# Fitting a nanobody to a GAF domain-containing protein

A binder at this site faced a mixed chemical problem: tyrosine rings and aliphatic side chains lay beside acidic and basic residues, much of this on loops. It had to cover the greasy parts without burying polar groups that had no partner. The target was a GAF domain-containing protein from Burkholderiales, and the binder was a 126-residue nanobody.

Target sequence: MNTQKLDQLRAILRESGIDEGLKFLNELTDHRYTAVYRLHDSVLKNLALYDKAGEVKPEYLAEVPLDVSFCQFVLRDGKFLTSDSARDERLDGHPYKGVMMAYHGVPVSDQRGQLVGTLCHFDLVERNLSDDNYQLLQQAGVVLRDFLATD

Starting nanobody: QVQLQESGGGLVMTGGSLRLSCAVSGRTSDIASLAWFRQAPGKEREFVSGMFWPVGKTYSADSVKDRFTISRDKTKNTVYLQMNSLKPEDTAVYYCAAVKKMTPSLELKPEEIDYWGQGTQVTVSS

Folding the sequences together gives this model.
Amino acid sequence: MNTQKLDQLRAILRESGIDEGLKFLNELTDHRYTAVYRLHDSVLKNLALYDKAGEVKPEYLAEVPLDVSFCQFVLRDGKFLTSDSARDERLDGHPYKGVMMAYHGVPVSDQRGQLVGTLCHFDLVERNLSDDNYQLLQQAGVVLRDFLATD
Amino acid sequence: QVQLQESGGGLVMTGGSLRLSCAVSGRTSDIASLAWFRQAPGKEREFVSGMFWPVGKTYSADSVKDRFTISRDKTKNTVYLQMNSLKPEDTAVYYCAAVKKMTPSLELKPEEIDYWGQGTQVTVSS
């Protein structure tokens, strides 16, 4: 099942671009947002964001300082998965605990294998991610290496 | 651009209450946080209370957290500061403030502020 979805994702990315690829991934979940962020100078810069509500991307989602993001834990530990940040003790003391309620994030590498960013599903309300959809997200992070511009 | 307009200031007796309003207009979808600051004569602007705008999570300075409450009316794009049990040391110009970026703390610093209102005077008499 994930092999077929991964092949579909590759085709969408090739034919329609990253925004349609993120839409495909997002539509498999209940999360409001699916996004790719690139780390640059301790700031996460949004490369693409799909918003299920279809709103204009606010500036505070376009650039996020690394130290206030949950992406910092993805880059440190290789993943960060929380369905309810308000009850996640790993986030005690974090200013956005209970604000970014759901976050399921995986690393994105470039073609040389260097860690360059994150791919995530997130929401301002509690959301669960199935094991199958987590594995698909992780695999999608690898596939994206072929579709990110080299800088 | 974001515009902020405060109202509701005035003269009040010690122990009294006052409610300040901040009308927010312009590109309000870009706002990450809104806050109230105050500046007493001869002092620097200090954080009073704030709200992470998208979800309404609030934070108040320890000196006022038991007496002041920040709130909002979603339909009017208005933020309020309810000030109870007022003391002479609360006398200050109160400023509405906004930032467009996520900050390291919800207790905002003046140098992080992107937009300031013009301020409204609150005077607490003995």

All structures were computed, and every effect on binding was inferred from those models rather than measured. Each design was made from, and compared with, the best design so far. Numbering runs sequentially along each chain, without an antibody scheme, and mutations always refer to the nanobody.

## P104H

Pro104 in CDR3 only grazed the target's Val68 and Pro95. With histidine there, the design ranked about the same and was not kept. His104 packed against target Pro65 and Val68 and hydrogen-bonded to Asp67, but these contacts may only have repaid the cost of desolvating a polar ring.

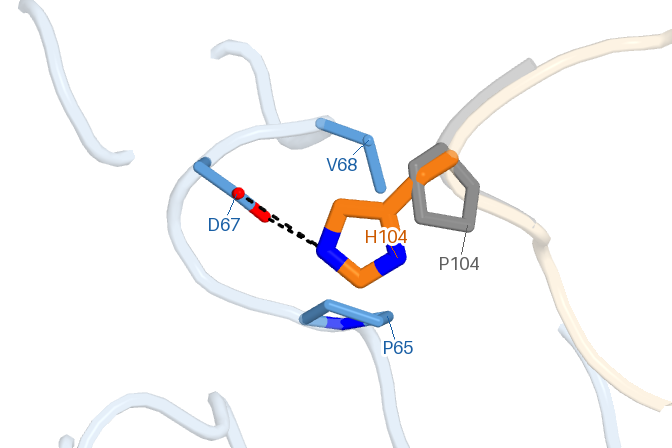
P104H is shown with the old side chain in gray, the new one in orange, and target Pro65, Asp67 and Val68 in blue. Here and below, any dashes link polar atoms that lie close in one sampled model; the text follows the consensus of the predictions, so the two can differ.

## I31F

In CDR1, Ile31 made marginal contact with target Tyr60. Phenylalanine left the ranking essentially unchanged, so isoleucine stayed. The ring touched Tyr60 just as lightly, suggesting a peripheral position. The nanobody's Asp30 lost both a hydrogen bond to target Glu59 and its proximity to that like charge.

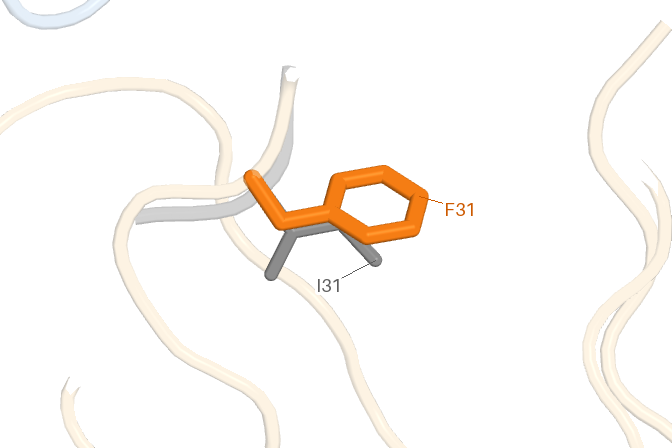
I31F is shown with no target residue close enough to be drawn.

## I31T and F52M

Ile31, at the fringe of target Tyr60, became threonine, while CDR2's Phe52, which rested on target Tyr96 and Val99, became methionine. The pair ranked worse. Both kept their partners, but in CDR3 Met102 lost target Val64 and Leu106 lost Tyr96. A flexible chain may have supported the interface less well than a ring, though neither mutation was isolated.

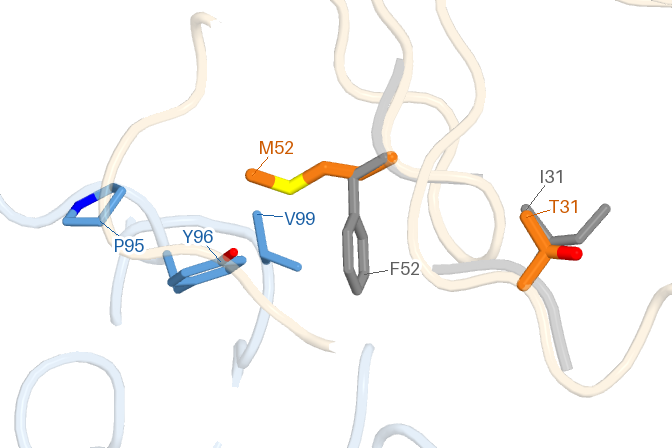
F52M and I31T are shown with target Pro95, Tyr96 and Val99.

## V55Y and K100H

Tyrosine replaced Val55, which lay against target Val99 and Leu124, and histidine replaced Lys100, which formed a salt bridge with target Glu59. This design came out far behind in the prediction. Tyr55 kept the same neighbors, and His100 hydrogen-bonded to Glu59 in place of the salt bridge. Crowding by the tyrosine was plausible, but the two effects could not be separated.

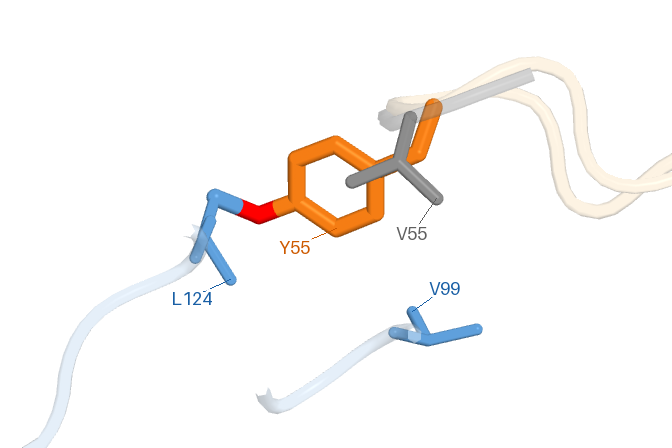
V55Y is shown with target Val99 and Leu124.

## P54L

Pro54 in CDR2 packed against target Tyr60. Changing it to leucine gave a design that ranked worse. Leu54 reached target Leu124 as well as Tyr60, while the nanobody's Leu106 slipped off Tyr96. Proline restrains the backbone, and losing that restraint may have outweighed the added packing.

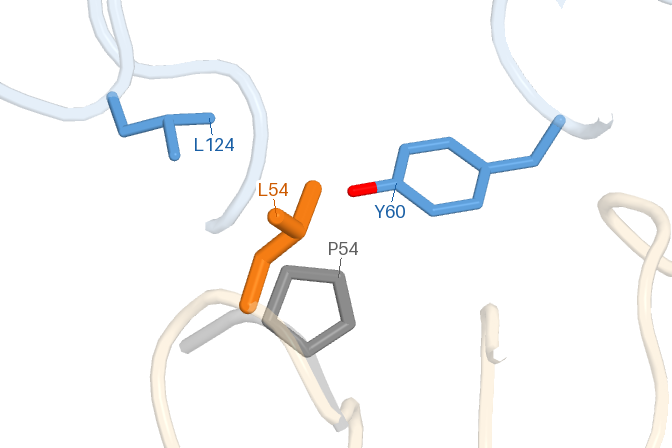
P54L is shown with target Tyr60 and Leu124.

## S33R

Ser33 in CDR1 had no consistent contact with the target. Arginine came out ahead in the prediction, and this became the best design so far. Arg33 hydrogen-bonded to target Tyr96, and the nanobody's Met102 gained contact with Tyr60. The longer side chain probably helped by reaching a partner that serine could not, even though CDR3 lost the Lys101 salt bridge to target Glu63 and the Leu106 contact with Tyr96.

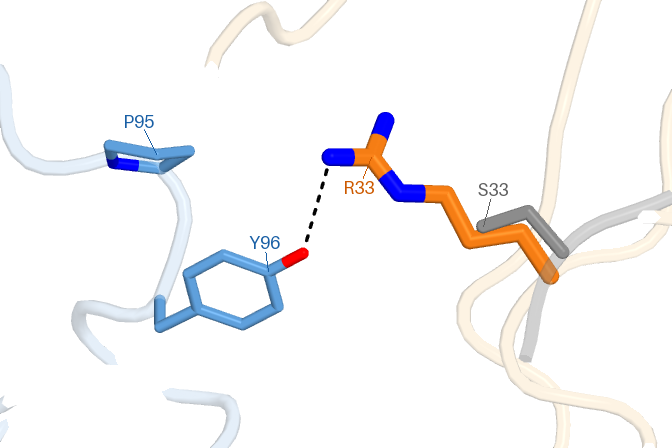
S33R is shown with target Pro95 and Tyr96.

## F52N

Phe52, lying against target Tyr96 and Val99, was changed to asparagine. The result ranked far worse. Asn52 still touched Val99 and hydrogen-bonded to the backbone of target Pro95, but no longer packed on Tyr96. A small amide was apparently a poor exchange for a broad nonpolar ring.

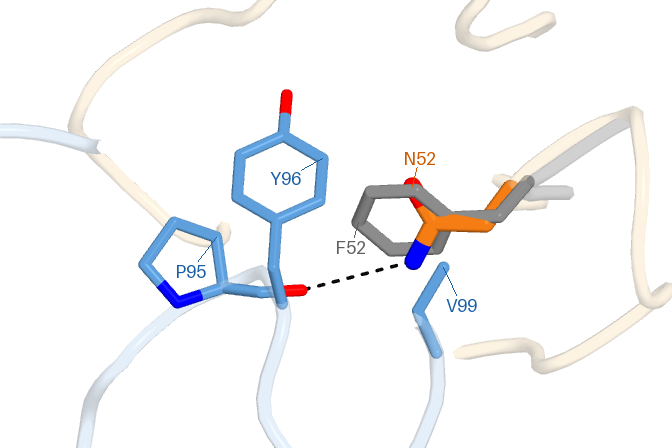
F52N is shown with target Pro95, Tyr96 and Val99.

## K100I

Lys100 packed and formed a salt bridge with target Glu59, and its backbone now hydrogen-bonded to that of Tyr60. Isoleucine ranked level with it and was not adopted. Ile100 retained the packing and the backbone bond, so the salt bridge seemed dispensable, as ion pairs competing with water often are.

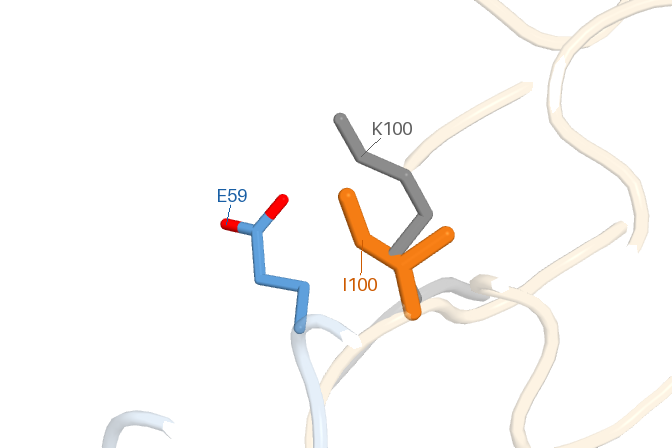
K100I is shown with target Glu59.

## M102Q

Met102 in CDR3 nestled among target Tyr60, Val64 and Tyr96. With glutamine, the design fell behind in the prediction. Gln102 packed on and hydrogen-bonded to Tyr96 but lost the other partners. Since the two side chains are similar in length, this spot probably favored nonpolar character.

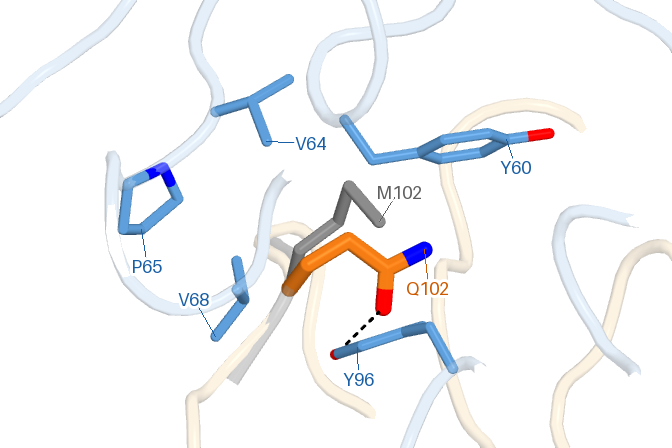
M102Q is shown with target Tyr60, Val64, Pro65, Val68 and Tyr96.

## K100F

Lys100, paired with target Glu59 and backbone-bonded to Tyr60, was next changed to phenylalanine. The ranking hardly moved, and lysine remained. Like isoleucine, Phe100 preserved the Glu59 packing and the backbone bond, which suggested that these mattered more than the exact side chain.

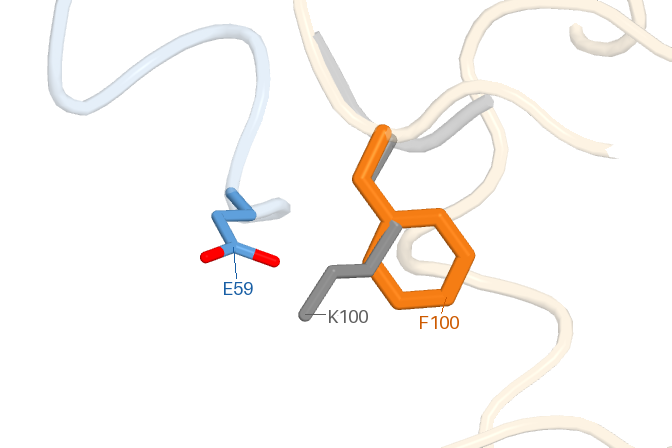
K100F is shown with target Glu59.

## S29D and K100D

Aspartate replaced both Ser29, which brushed target Pro58 and Tyr60, and Lys100, the partner of Glu59 and Tyr60. This design ranked worse. Asp29 remained peripheral, while Asp100 lost the salt bridge and backbone bond and scarcely met the target. Repulsion from Glu59 was a likely cause, although Asp29 could also have contributed.

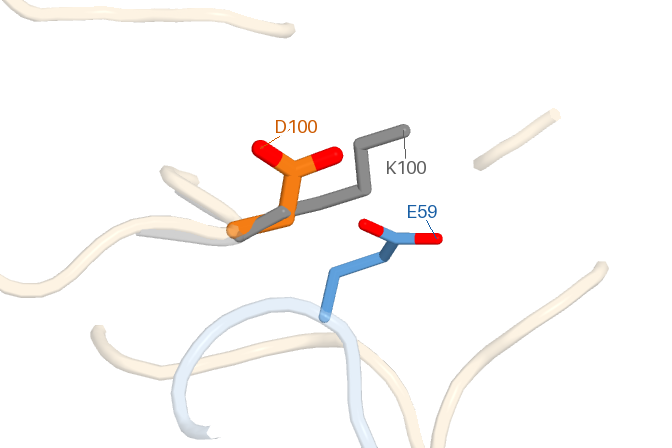
K100D is shown with target Glu59.

## A32M

Ala32 in CDR1 touched target Tyr60. Methionine ranked better and was carried forward alongside Arg33. Met32 spanned target Tyr60 and Tyr96, and the nanobody's Met102 now packed against the target's Met100. The longer, flexible side chain probably filled space between the rings that alanine had left empty.

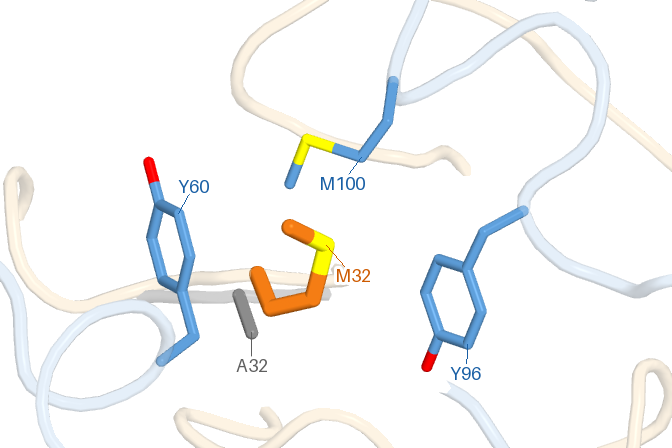
A32M is shown with target Tyr60, Tyr96 and Met100.

## F52L and T103I

Leucine replaced Phe52, the ring against target Tyr96 and Val99, and isoleucine replaced Thr103, whose backbone hydrogen-bonded to Tyr96. Together they came out far behind in the prediction. Both kept those contacts. Elsewhere, the nanobody's Val55 and Met102 lost target Leu124 and Met100, while its Pro104 and Leu106 gained Val68 and Pro95. These shifts did not readily explain so large a drop, and either mutation could have been responsible.

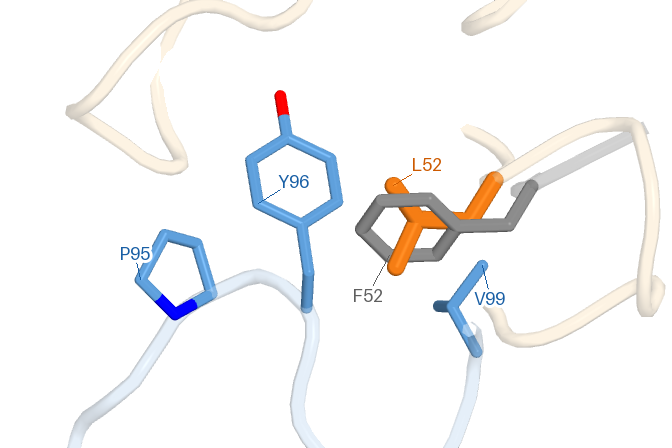
F52L is shown with target Pro95, Tyr96 and Val99.

## K100I and E107P

Lys100, still engaged with target Glu59 and Tyr60, became isoleucine, and Glu107, which had no lasting target contact, became proline. The combination ranked better and took over as the best design so far. Ile100 kept the packing and backbone bond, and Pro107 stayed clear of the target. Nearby, Pro104 and Leu106 settled onto target Val68 and Pro95. Proline may have stiffened CDR3 usefully, but it was never tested alone, and the neutral K100I result came before Met32 was present.

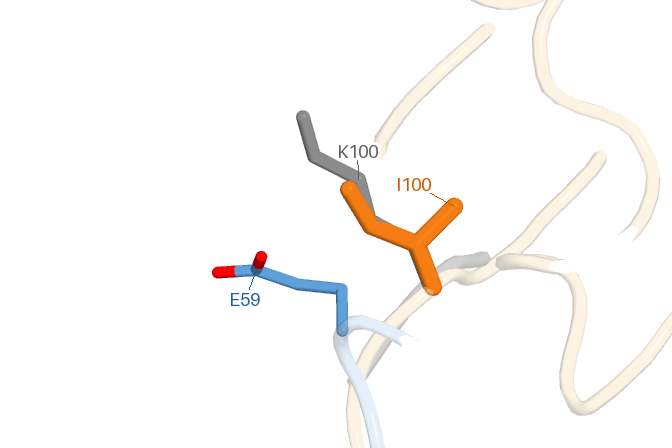
K100I is shown with target Glu59.

## M32P

Met32, bridging target Tyr60 and Tyr96, was changed to proline. The design ranked worse. Pro32 reached only Tyr60, and the nanobody's Arg33, Pro54 and Ile100 lost their contacts with target Tyr96, Tyr60 and Glu59, respectively. Proline was probably too short, like alanine, and may also have distorted CDR1.

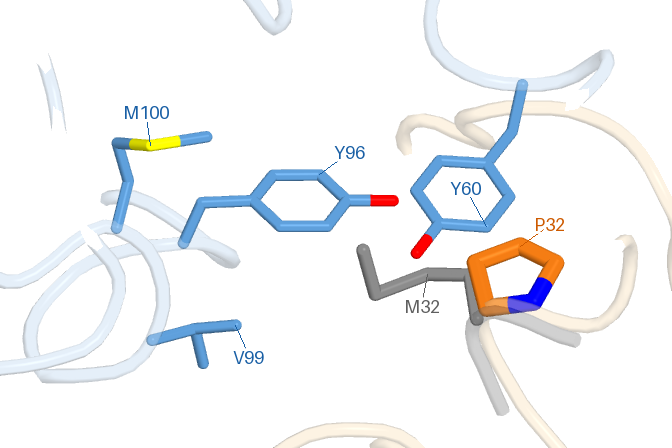
M32P is shown with target Tyr60, Tyr96, Val99 and Met100.

## T103W

Thr103, which held target Tyr96 through a backbone hydrogen bond, became tryptophan. This ranked far worse. The prediction could not place the nanobody reliably, so no new contacts could be assigned. The indole may simply have been too bulky.

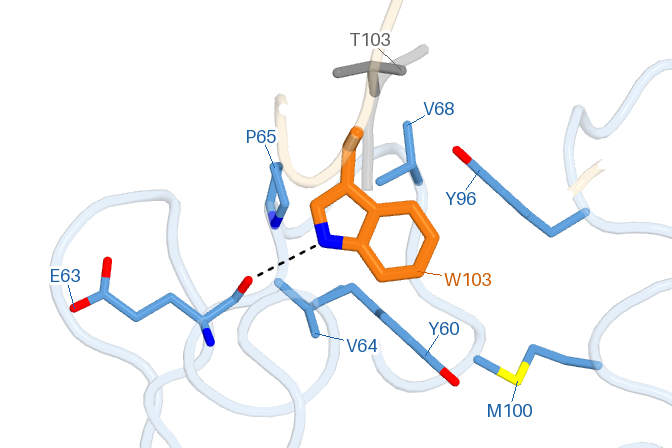
T103W is shown with target Tyr60, Glu63, Val64, Pro65, Val68, Tyr96 and Met100.

## The resulting nanobody

The best design overall carried A32M, S33R, K100I and E107P. It ranked far better than the start, with a confidently predicted interface.

Final sequence: QVQLQESGGGLVMTGGSLRLSCAVSGRTSDIMRLAWFRQAPGKEREFVSGMFWPVGKTYSADSVKDRFTISRDKTKNTVYLQMNSLKPEDTAVYYCAAVIKMTPSLPLKPEEIDYWGQGTQVTVSS

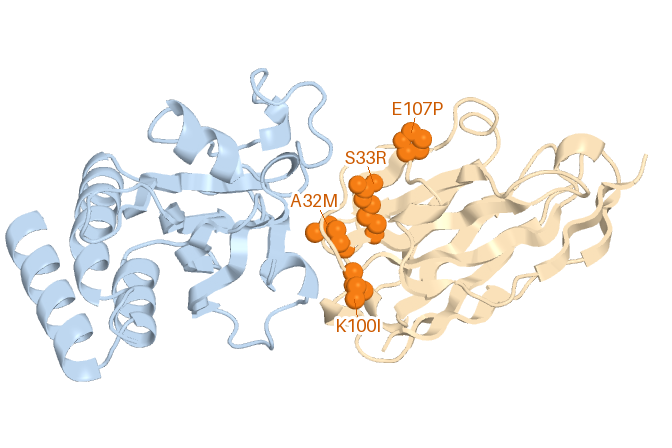
The final complex is shown with the target in pale blue, the nanobody in pale orange, and side chains that differ from the start as orange spheres.

## What this target wants from a binder

The predictions favored close packing around the target's Tyr60 and Tyr96. On the nanobody, that meant long nonpolar side chains at positions 32 and 102, a far-reaching hydrogen-bond donor such as arginine at 33, and phenylalanine at 52. Pro54 against target Tyr60 and Val55 against Val99 and Leu124 were worth retaining, although Val55 was never changed alone.

Position 100 accepted lysine, isoleucine or phenylalanine, each packing on target Glu59 and bonding to the Tyr60 backbone. Threonine suited position 103, where the backbone bonded to Tyr96, and proline at 107 was favored in combination with Ile100.

The models argued against polar amides at 52 or 102, proline at 32, tryptophan at 103 and, less certainly, added negative charge near target Glu59. A new hydrogen bond did not improve predicted binding when it came at the cost of nonpolar packing.